# Changes to an antibody Fv against the HigA antidote protein

The target was a bacterial HigA family addiction module antidote protein, or possibly one domain of it. Proteins of this family are the antitoxins of toxin–antitoxin pairs. The site lay toward the N-terminus and combined a glutamate-rich helical stretch, an exposed turn and nearby hydrophobic side chains.

Target sequence: MDDPITPGEVLLEEYLKPMGVSQNAMARAIGVAPGVINEIVCDRRSITLVLSIRFGAFFGQSDDFWHGLQVECDFRKLAREKKRLTDSIRPASTLGRIKDTS

Starting Fv: VH: EVQLVESGGGLVQPGGSLKLSCAASGFTFNNYLMHWVRQASGKGLEWVGRINNKLEDYATAYAASMRGRLTISRDDSKNTAFLQMNSLKSDDTAMYYCVIRGPASTQQWGQGTLVTVSS VL: DIVMTQSPLSLSVTPGEPASISCRSSQSLRRSGRINHLEWYLQKPGQSPQPLIYLASRRFSGVPDRFSGSGSGTDFTLKIIRVEAEDAGTYYCMQSLELPYTFGQGTRLEIK

Computed backbone of the complex, before any changes:
């Protein structure tokens, strides 16, 4: 029964703490409002494309590294709901069995 | 790859002073937290102190037993950290290691430099 | 300060057999969430300590799969699945929850 590791946990535990950088210092360094980093660390805010670019510049990583972590986390959180979301959706490959009015 | 080389150890008399250096290479030094850890002969490890990076205004922290006798500093342009030790006592005799911690949980130890405090 | 206590203090193991080292902290190493701030190190004779495990269970880069960490709160274990001759040395746990960081007293692993 282990929850998935969030991007915020990765940010805090594998980056900020080892580097000795406070959340407020990071926010100032990347030009975001106070509290934005804390909200990400606490899993209350998602890492957007813009934030991912800023994080990449700050840590010396690719623009999409952090957004990729966020996307994977979002899919893991939706794993139970996937069946409900897709039960009524038929693959396009069944189009030959569907009468089309086009 | 990251490399750390300590220097400046040696023999000093009680009450004397010594300045250790830790030269780092293979990374952007200013993103890293620098620690000092010591080990007396045949004994365990003891954290001595640390210095933060520029974003935290190079804030330092020291073990209580060392407070007032140590100053940790760094020069990011030279990728070097320093440990100034004053009022040395015989029980400060130890191998002194520098340790970096940085992004993606990177951590590296130097080879150590020996400080001997003896009359 | 958080006191770290290791057991056993010495261990002798036949090559290829497993080894297990325990570490206990005087207070929980879990602050918020589920992250335990516990690290493991190996110091081979004549060498500086080398990091093995961080956050109780994650291997540092380059550490062989035979090393694993587990535990939570105040009780932690380092396991070596199949001990090799190069694993000889002294193992230390360390808490990284709060300053000053503190180490266990060490466990010497000898290979028979």
């Amino acid at each position: 029964m282990d929850d998935p590791i969030t991007p915020g946990e990765v940010l805090l535990e594998e980056y900020l703490k080892p580097m000795g950088v406070s959340q407020n210092a990071m926010a100032r360094a990347i030009g975001v409002a106070p509290g934005v980093i804390n909200e990400i660390v606490c899993d209350r805010r998602s890492i957007t494309l813009v934030l991912s670019i800023r994080f990449g510049a700050f840590f010396g990583q690719s623009d999409d590294f952090w957004h990729g972590l966020q996307v994977e986390c979002d899919f893991r959180k939706l794993a139970r709901e996937k069946k409900r979301l897709t039960d009524s959706i038929r693959p396009a490959s069944t189009l030959g069995r569907i009468k089309d009015t086009s | 790859e990251v490399q750390l080389v300590e220097s400046g150890g040696g023999l000093v008399q009680p009450g004397g002073s010594l300045k250790l250096s830790c030269a780092a290479s293979g990374f952007t030094f200013n993103n890293y937290l620098m620690h000092w850890v010591r080990q007396a002969s045949g004994k365990g490890l003891e954290w001595v102190g640390r210095i933060n990076n520029k974003l935290e205004d190079y804030a330092t922290a020291y073990a209580a037993s060392m407070r007032g006798r140590l100053t940790i500093s760094r020069d990011d342009s030279k990728n070097t950290a320093f440990l100034q030790m004053n009022s040395l006592k015989s029980d400060d005799t130890a191998m002194y290691y520098c340790v970096i911690r940085g992004p993606a949980s990177t951590q590296q130890w130097g080879q150590g430099t020996l400080v001997t405090v003896s009359s | 300060d958080i006191v770290m206590t290791q057991s056993p203090l010495s261990l002798s193991v036949t090559p290829g057999e497993p080894a297990s080292i325990s570490c206990r902290s005087s207070q929980s190493l879990r602050r918020s969430g589920r992250i335990n701030h516990l690290e493991w190190y190996l110091q081979k004779p004549g060498q500086s300590p080398q990091p093995l495990i961080y956050l109780a269970s994650r291997r540092f880069s380059g550490v062989p799969d035979r090393f694993s960490g587990s535990g939570s709160g105040t009780d932690f274990t380092l396991k070596i699945i199949r001990v090799e001759a190069e694993d000889a040395g002294t193992y230390y746990c360390m808490q990284s929850l709060e300053l000053p960081y503190t180490f266990g007293q060490g466990t010497r692993l000898e290979i028979k």

Nothing was measured in the lab: every structure and outcome here was computed. Binder residues carry a VH or VL label and are numbered sequentially along each chain, without an antibody numbering scheme. Unlabelled residues belong to the target. Each step was made on the baseline, meaning the best design up to that point, and compared with it.

## Step 1: VH A104G + S105R

Both CDR-H3 residues made backbone-to-backbone hydrogen bonds with E14, and VH A104 also rested against Y15. The pair of changes was predicted to bind more tightly than the starting design and became the baseline.

The backbone bonds survived. VH R105 added a hydrogen bond to the E13 backbone and lay against E14 and P18, while VH G104 gave up the Y15 contact. Elsewhere, VL I35 reached E9, VL R58 formed a salt bridge with E9, and VH L33 lost touch with P18. A long, positive side chain plausibly suited this acidic stretch, and glycine may have helped the loop settle, but their contributions were not separated.

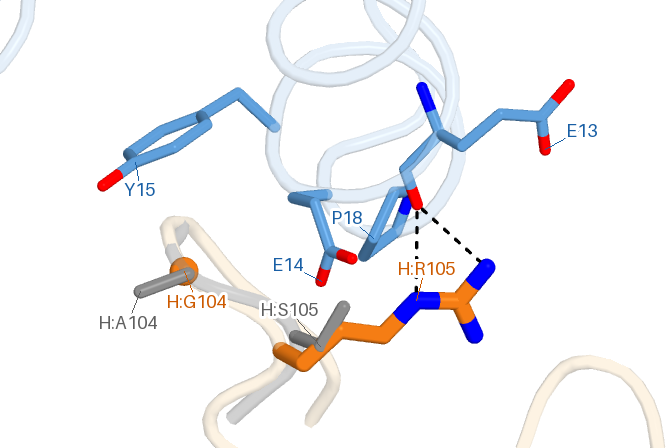
VH A104G + S105R beside E13, E14, Y15 and P18, with old side chains in gray, new ones in orange and target residues in blue. Here and below, any dashes link polar atoms that lie close in one sampled model; a bond that most other predictions lack is treated as absent in the text.

## Step 2: VH R105H

VH R105 had hydrogen bonded to the backbone of E13 and E14 and leaned on E14 and P18. With histidine there, the predicted result was a severe impairment, and the baseline stayed.

The variant could not be placed reliably on the target. Histidine is shorter and mostly uncharged, so it probably lost arginine's reach and attraction to the glutamates. Serine had been accommodated in the starting design, which suggests the rigid ring also fitted poorly.

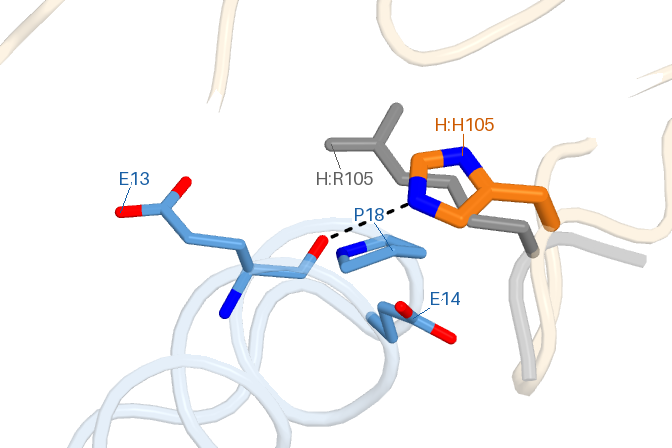
VH R105H shown with E13, E14 and P18.

## Step 3: VH N31Y

VH N31, in CDR-H1, only grazed M19. The computed verdict on tyrosine was inconsequential, and the change was not kept.

The ring also just brushed M19, and a hydrogen bond from VL R34 to the D3 backbone disappeared. The position seemed too peripheral for extra bulk to find useful packing.

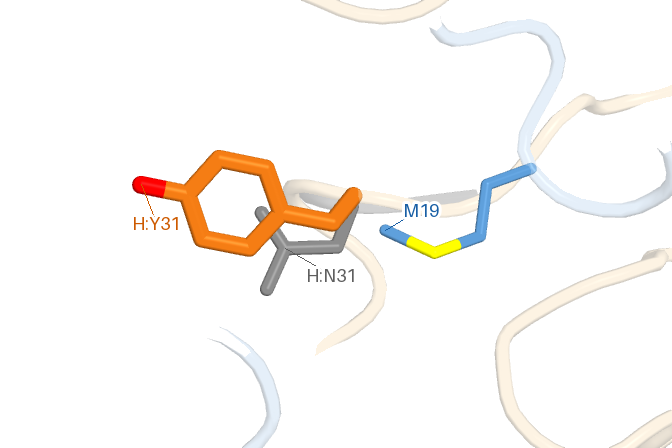
VH N31Y shown with M19.

## Step 4: VH L33Y + L55I

VH L33 sat against M19 and G20, and VH L55, in CDR-H2, against V21 and F58. Relative to the baseline, the variant was predicted to be far worse and was dropped.

No dependable binding arrangement emerged. Tyrosine may have crowded the turn at G20, while isoleucine, which branches closer to the backbone than leucine, may have fitted the hydrophobic patch badly. Either or both could have been responsible.

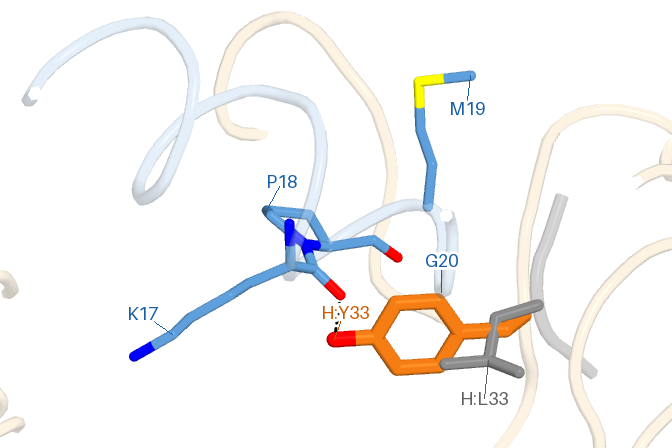
VH L33Y shown with K17, P18, M19 and G20.

## Step 5: VL Y54G

The framework residue VL Y54 both hydrogen bonded to E14 and packed against it. Modelled binding deteriorated sharply with glycine, so tyrosine was retained.

The complex no longer had a well-defined geometry. Glycine removed both the hydroxyl that could donate to the glutamate and the ring that lay along it, probably leaving a gap beside a central target residue.

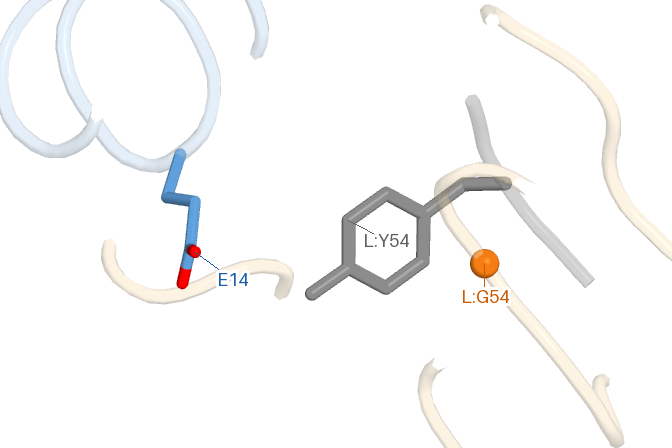
VL Y54G shown with E14.

## Step 6: VH R101M + G104V

In CDR-H3, VH R101 touched P18 and VH G104 shared a backbone hydrogen bond with E14. This variant was expected to bind much more loosely and was set aside.

Its position on the target was uncertain. Methionine removed a positive charge near an acidic surface, and branched valine may have been awkward where alanine and glycine had both allowed a close backbone approach. The loss could not be assigned to one change.

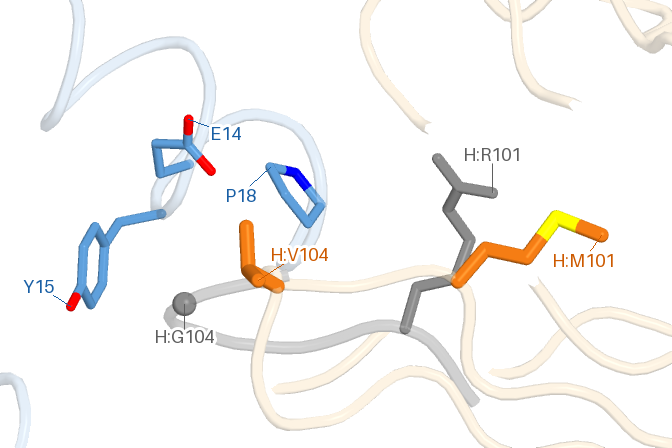
VH R101M + G104V laid onto the baseline pose, with E14, Y15 and P18.

## Step 7: VL Y54D

This step again replaced VL Y54, with its hydrogen bond and packing against E14. Aspartate was flagged as probably far looser than the baseline and was not adopted.

No credible docking was found. Aspartate would be expected to repel E14, but uncharged glycine had also fared badly. The simplest shared explanation was the loss of tyrosine's ring and hydrogen bond donor.

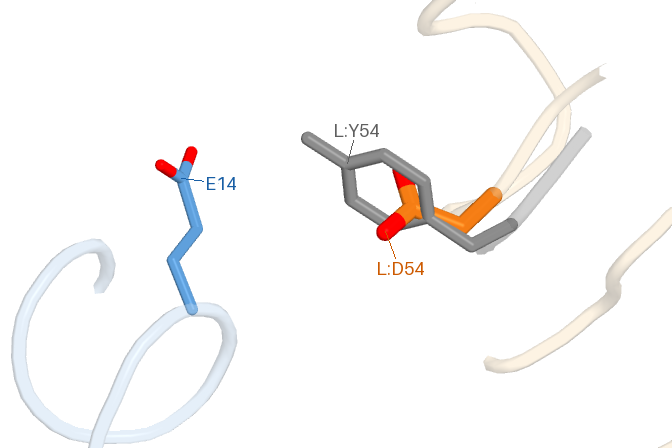
VL Y54D shown with E14.

## Step 8: VH L55E + G104R

VH L55 covered V21 and F58, while the VH G104 backbone bonded to that of E14. What followed for predicted binding was a large impairment, leaving the baseline in place.

The Fv found no convincing seat on the target. Glutamate put a charge against a hydrophobic patch, and arginine may have been too large for the tight approach at VH 104, despite its complementary charge. Neither was tested alone.

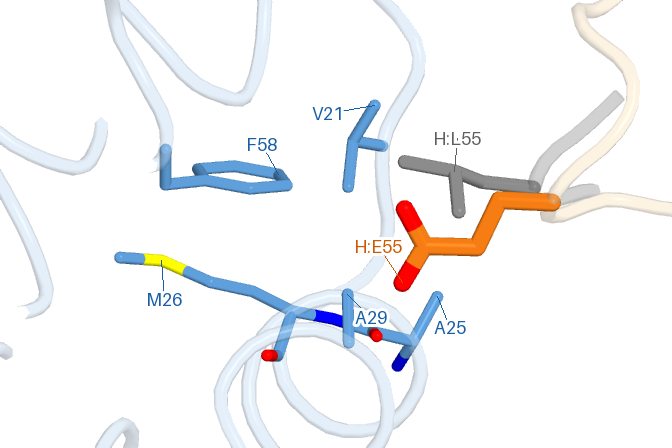
VH L55E laid onto the baseline pose, with V21, A25, M26, A29 and F58.

## Step 9: VL H37Y

VL H37, in CDR-L1, rested against K17. The computed verdict on tyrosine was beneficial, and this design became the baseline, carrying VH A104G + S105R with it.

VL Y37 hydrogen bonded to both E13 and K17 and packed against E13. Its longer reach and its hydroxyl, which can both donate and accept hydrogen bonds, probably suited these oppositely charged neighbours. As a single change, it could be credited with the gain.

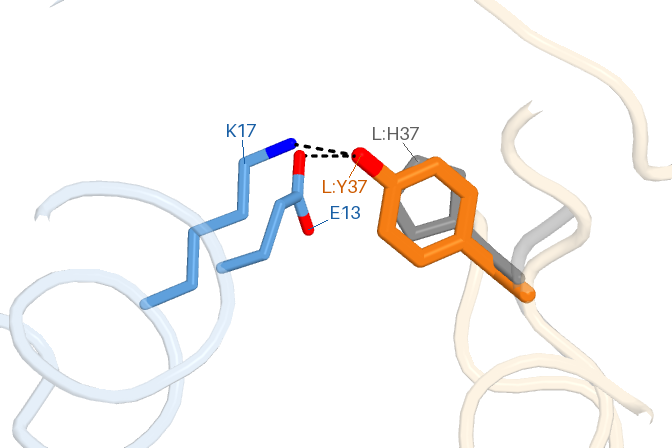
VL H37Y shown with E13 and K17.

## Step 10: VH N31S

VH N31 still made only a glancing contact with M19. Serine was predicted to be equivalent to the baseline, so asparagine stayed.

Serine skimmed M19 in the same way. With a larger and a smaller side chain both making little difference, this position appeared to contribute little.

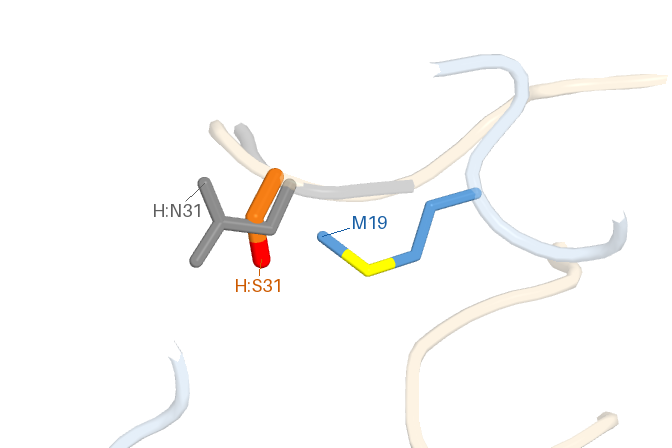
VH N31S shown with M19.

## Step 11: VH N53Q + P103G

VH N53 hydrogen bonded to the M19 backbone, and VH P103 nestled against Y15 and M19. Modelled binding remained comparable, and the pair was not carried forward.

Glutamine preserved the hydrogen bond, while glycine made only faint contact with E14, Y15 and M19. VH L55 picked up A25, and VH N52 stopped packing against G20. Proline's packing therefore seemed dispensable, at least in this combination.

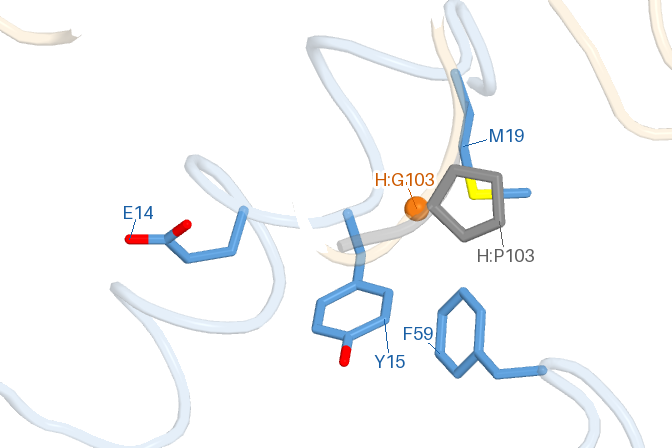
VH P103G shown with E14, Y15, M19 and F59.

## Step 12: VH K54E + VL E98Q

Neither VH K54 in CDR-H2 nor VL E98 in CDR-L3 had a lasting contact with the target. The variant was expected to bind much like the baseline, which was kept.

The new residues also stayed clear of the target, probably explaining why their altered charges mattered little. The hydrogen bond from VL R34 to the D3 backbone was lost, as in step 3, again without an evident cost.

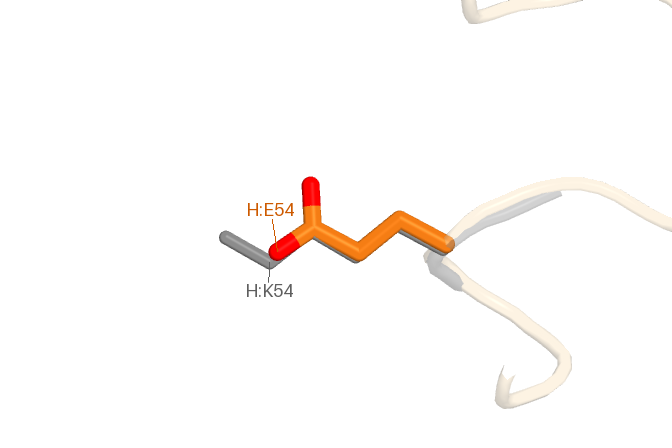
VH K54E, with no target residue close enough to be drawn.

## Step 13: VH L33F + G102F

VH L33 lay on M19 and G20, and VH G102 lightly touched E14, P18 and M19. The two phenylalanines were flagged as probably much looser than the baseline and were discarded.

The prediction gave no trustworthy complex. Both changes added rings close to the target, so crowding was a plausible cause. This echoed step 4, although both aromatic replacements of VH L33 came with a second change.

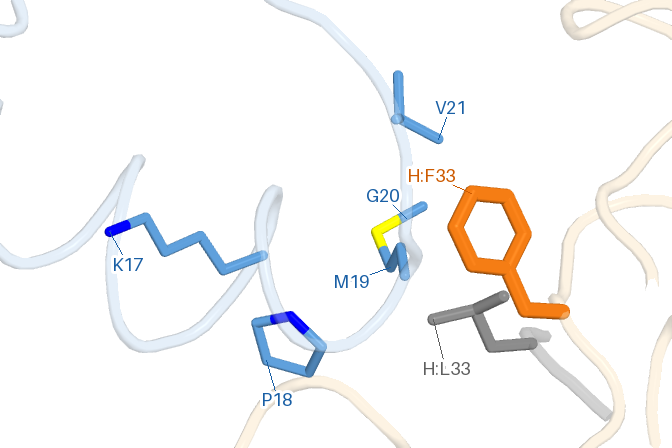
VH L33F laid onto the baseline pose, with K17, P18, M19, G20 and V21.

## Step 14: VH G102E + VL R58K

VH G102 sat at the edge of E14, P18 and M19, while VL R58, in CDR-L2, formed salt bridges with E9 and E14. The predicted effect was a major impairment, and the baseline stood.

The binding mode was left unresolved. Glutamate brought bulk and negative charge close to E14. Lysine kept the positive charge but lacked arginine's broad guanidinium group, which may be needed to span E9 and E14. Either could account for the result.

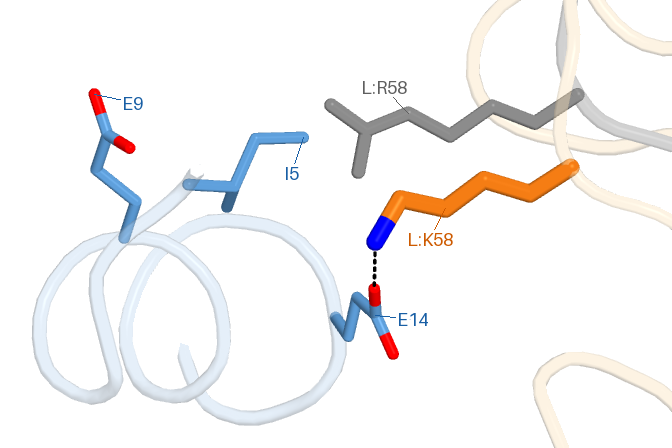
VL R58K shown with I5, E9 and E14.

## Step 15: VH N53Q

Here VH N53, the hydrogen bond partner of the M19 backbone, was changed alone. The computed verdict was no real difference, so asparagine remained.

The longer amide kept the bond. As in step 11, VH L55 gained A25 and VH N52 lost its packing on G20, tying those shifts to glutamine. The similar outcomes also suggested that VH P103G had been roughly neutral.

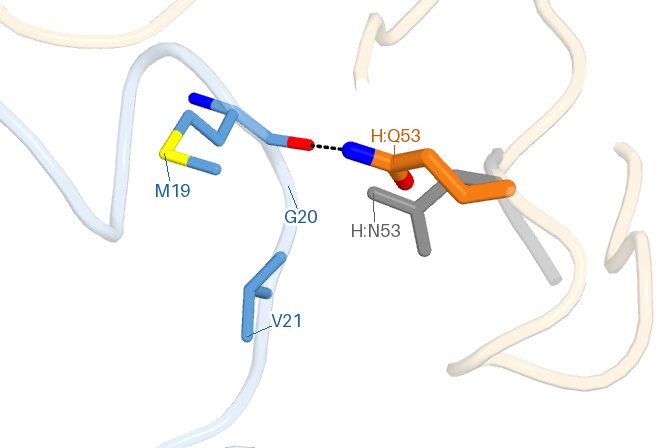
VH N53Q shown with M19, G20 and V21.

## Step 16: VH P103A + R105F

VH P103 contacted Y15 and M19. VH R105 bonded to the backbone of E13 and E14 and lay across E14 and P18. Against the baseline, the pair was predicted to be far worse and was not kept.

No reliable placement was obtained. Phenylalanine was the likelier cause, since VH 103 had tolerated glycine whereas VH 105 had already fared badly with a ring. A contribution from alanine could not be excluded.

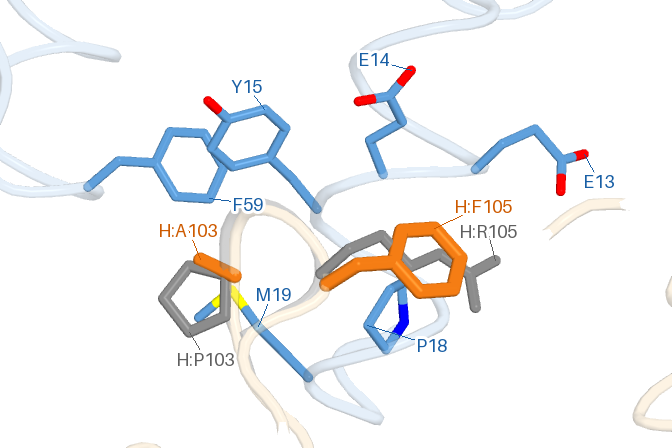
VH P103A + R105F shown with E13, E14, Y15, P18, M19 and F59.

## Step 17: VH N31F + E56I

VH N31 barely reached M19. VH E56 packed against V21 and S22 and hydrogen bonded to both the backbone and side chain of S22. Modelled binding deteriorated greatly, and the baseline was retained.

The variant did not settle into a clear complex. Because VH 31 had accepted tyrosine and serine, suspicion fell on isoleucine, whose side chain cannot form the glutamate's hydrogen bonds. That change was not isolated, however.

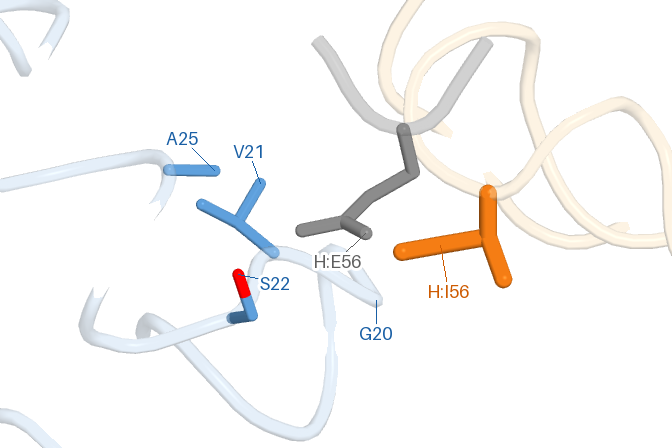
VH E56I shown with G20, V21, S22 and A25.

## The resulting design

The best design was the one from step 9, combining VH A104G + S105R with VL H37Y. It was predicted to bind far better than the starting Fv, with moderate confidence in the modelled interface.

Final Fv: VH: EVQLVESGGGLVQPGGSLKLSCAASGFTFNNYLMHWVRQASGKGLEWVGRINNKLEDYATAYAASMRGRLTISRDDSKNTAFLQMNSLKSDDTAMYYCVIRGPGRTQQWGQGTLVTVSS VL: DIVMTQSPLSLSVTPGEPASISCRSSQSLRRSGRINYLEWYLQKPGQSPQPLIYLASRRFSGVPDRFSGSGSGTDFTLKIIRVEAEDAGTYYCMQSLELPYTFGQGTRLEIK

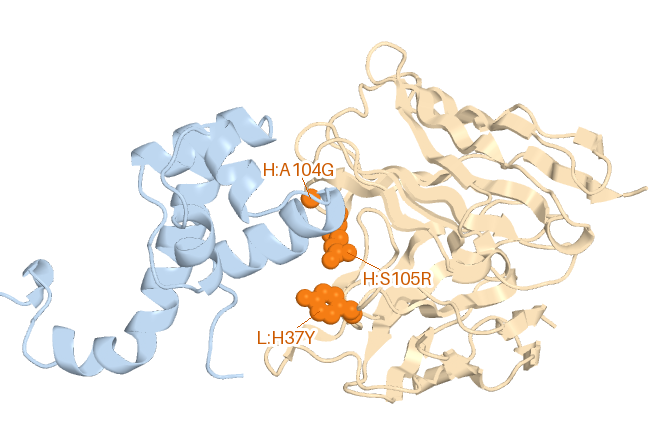
The whole final complex, with the target in pale blue, the binder in pale orange and side chains that differ from the start as orange spheres.

## What the predictions favor against this target

At the acidic stretch of E9, E13 and E14, the predictions favored long positive side chains and tyrosines. Single changes gave the firmest support: arginine over histidine at VH 105, tyrosine over glycine or aspartate at VL 54, and tyrosine over histidine at VL 37, where it linked E13 and K17. VL R34 and R58 supplied salt bridges, and VL I35 added packing.

Paired changes gave more tentative support to small residues at VH 102 and 104, near E14, and to leucines at VH 33 and 55, against M19, G20, V21 and F58. The turn from M19 to S22 was held by hydrogen bonds from the amides at VH 52 and 53 and the carboxylate at VH 56. The changes tried at VH 31, 53 and 54, VL 98, and glycine at VH 103 made little predicted difference.

The predictions argued against rings at VH 105 and against stripping the tyrosine from VL 54. Less certainly, they disfavored added bulk at VH 33, 102 and 104, acidic residues facing E14 or the hydrophobic patch, lysine at VL 58, and a nonpolar side chain at VH 56.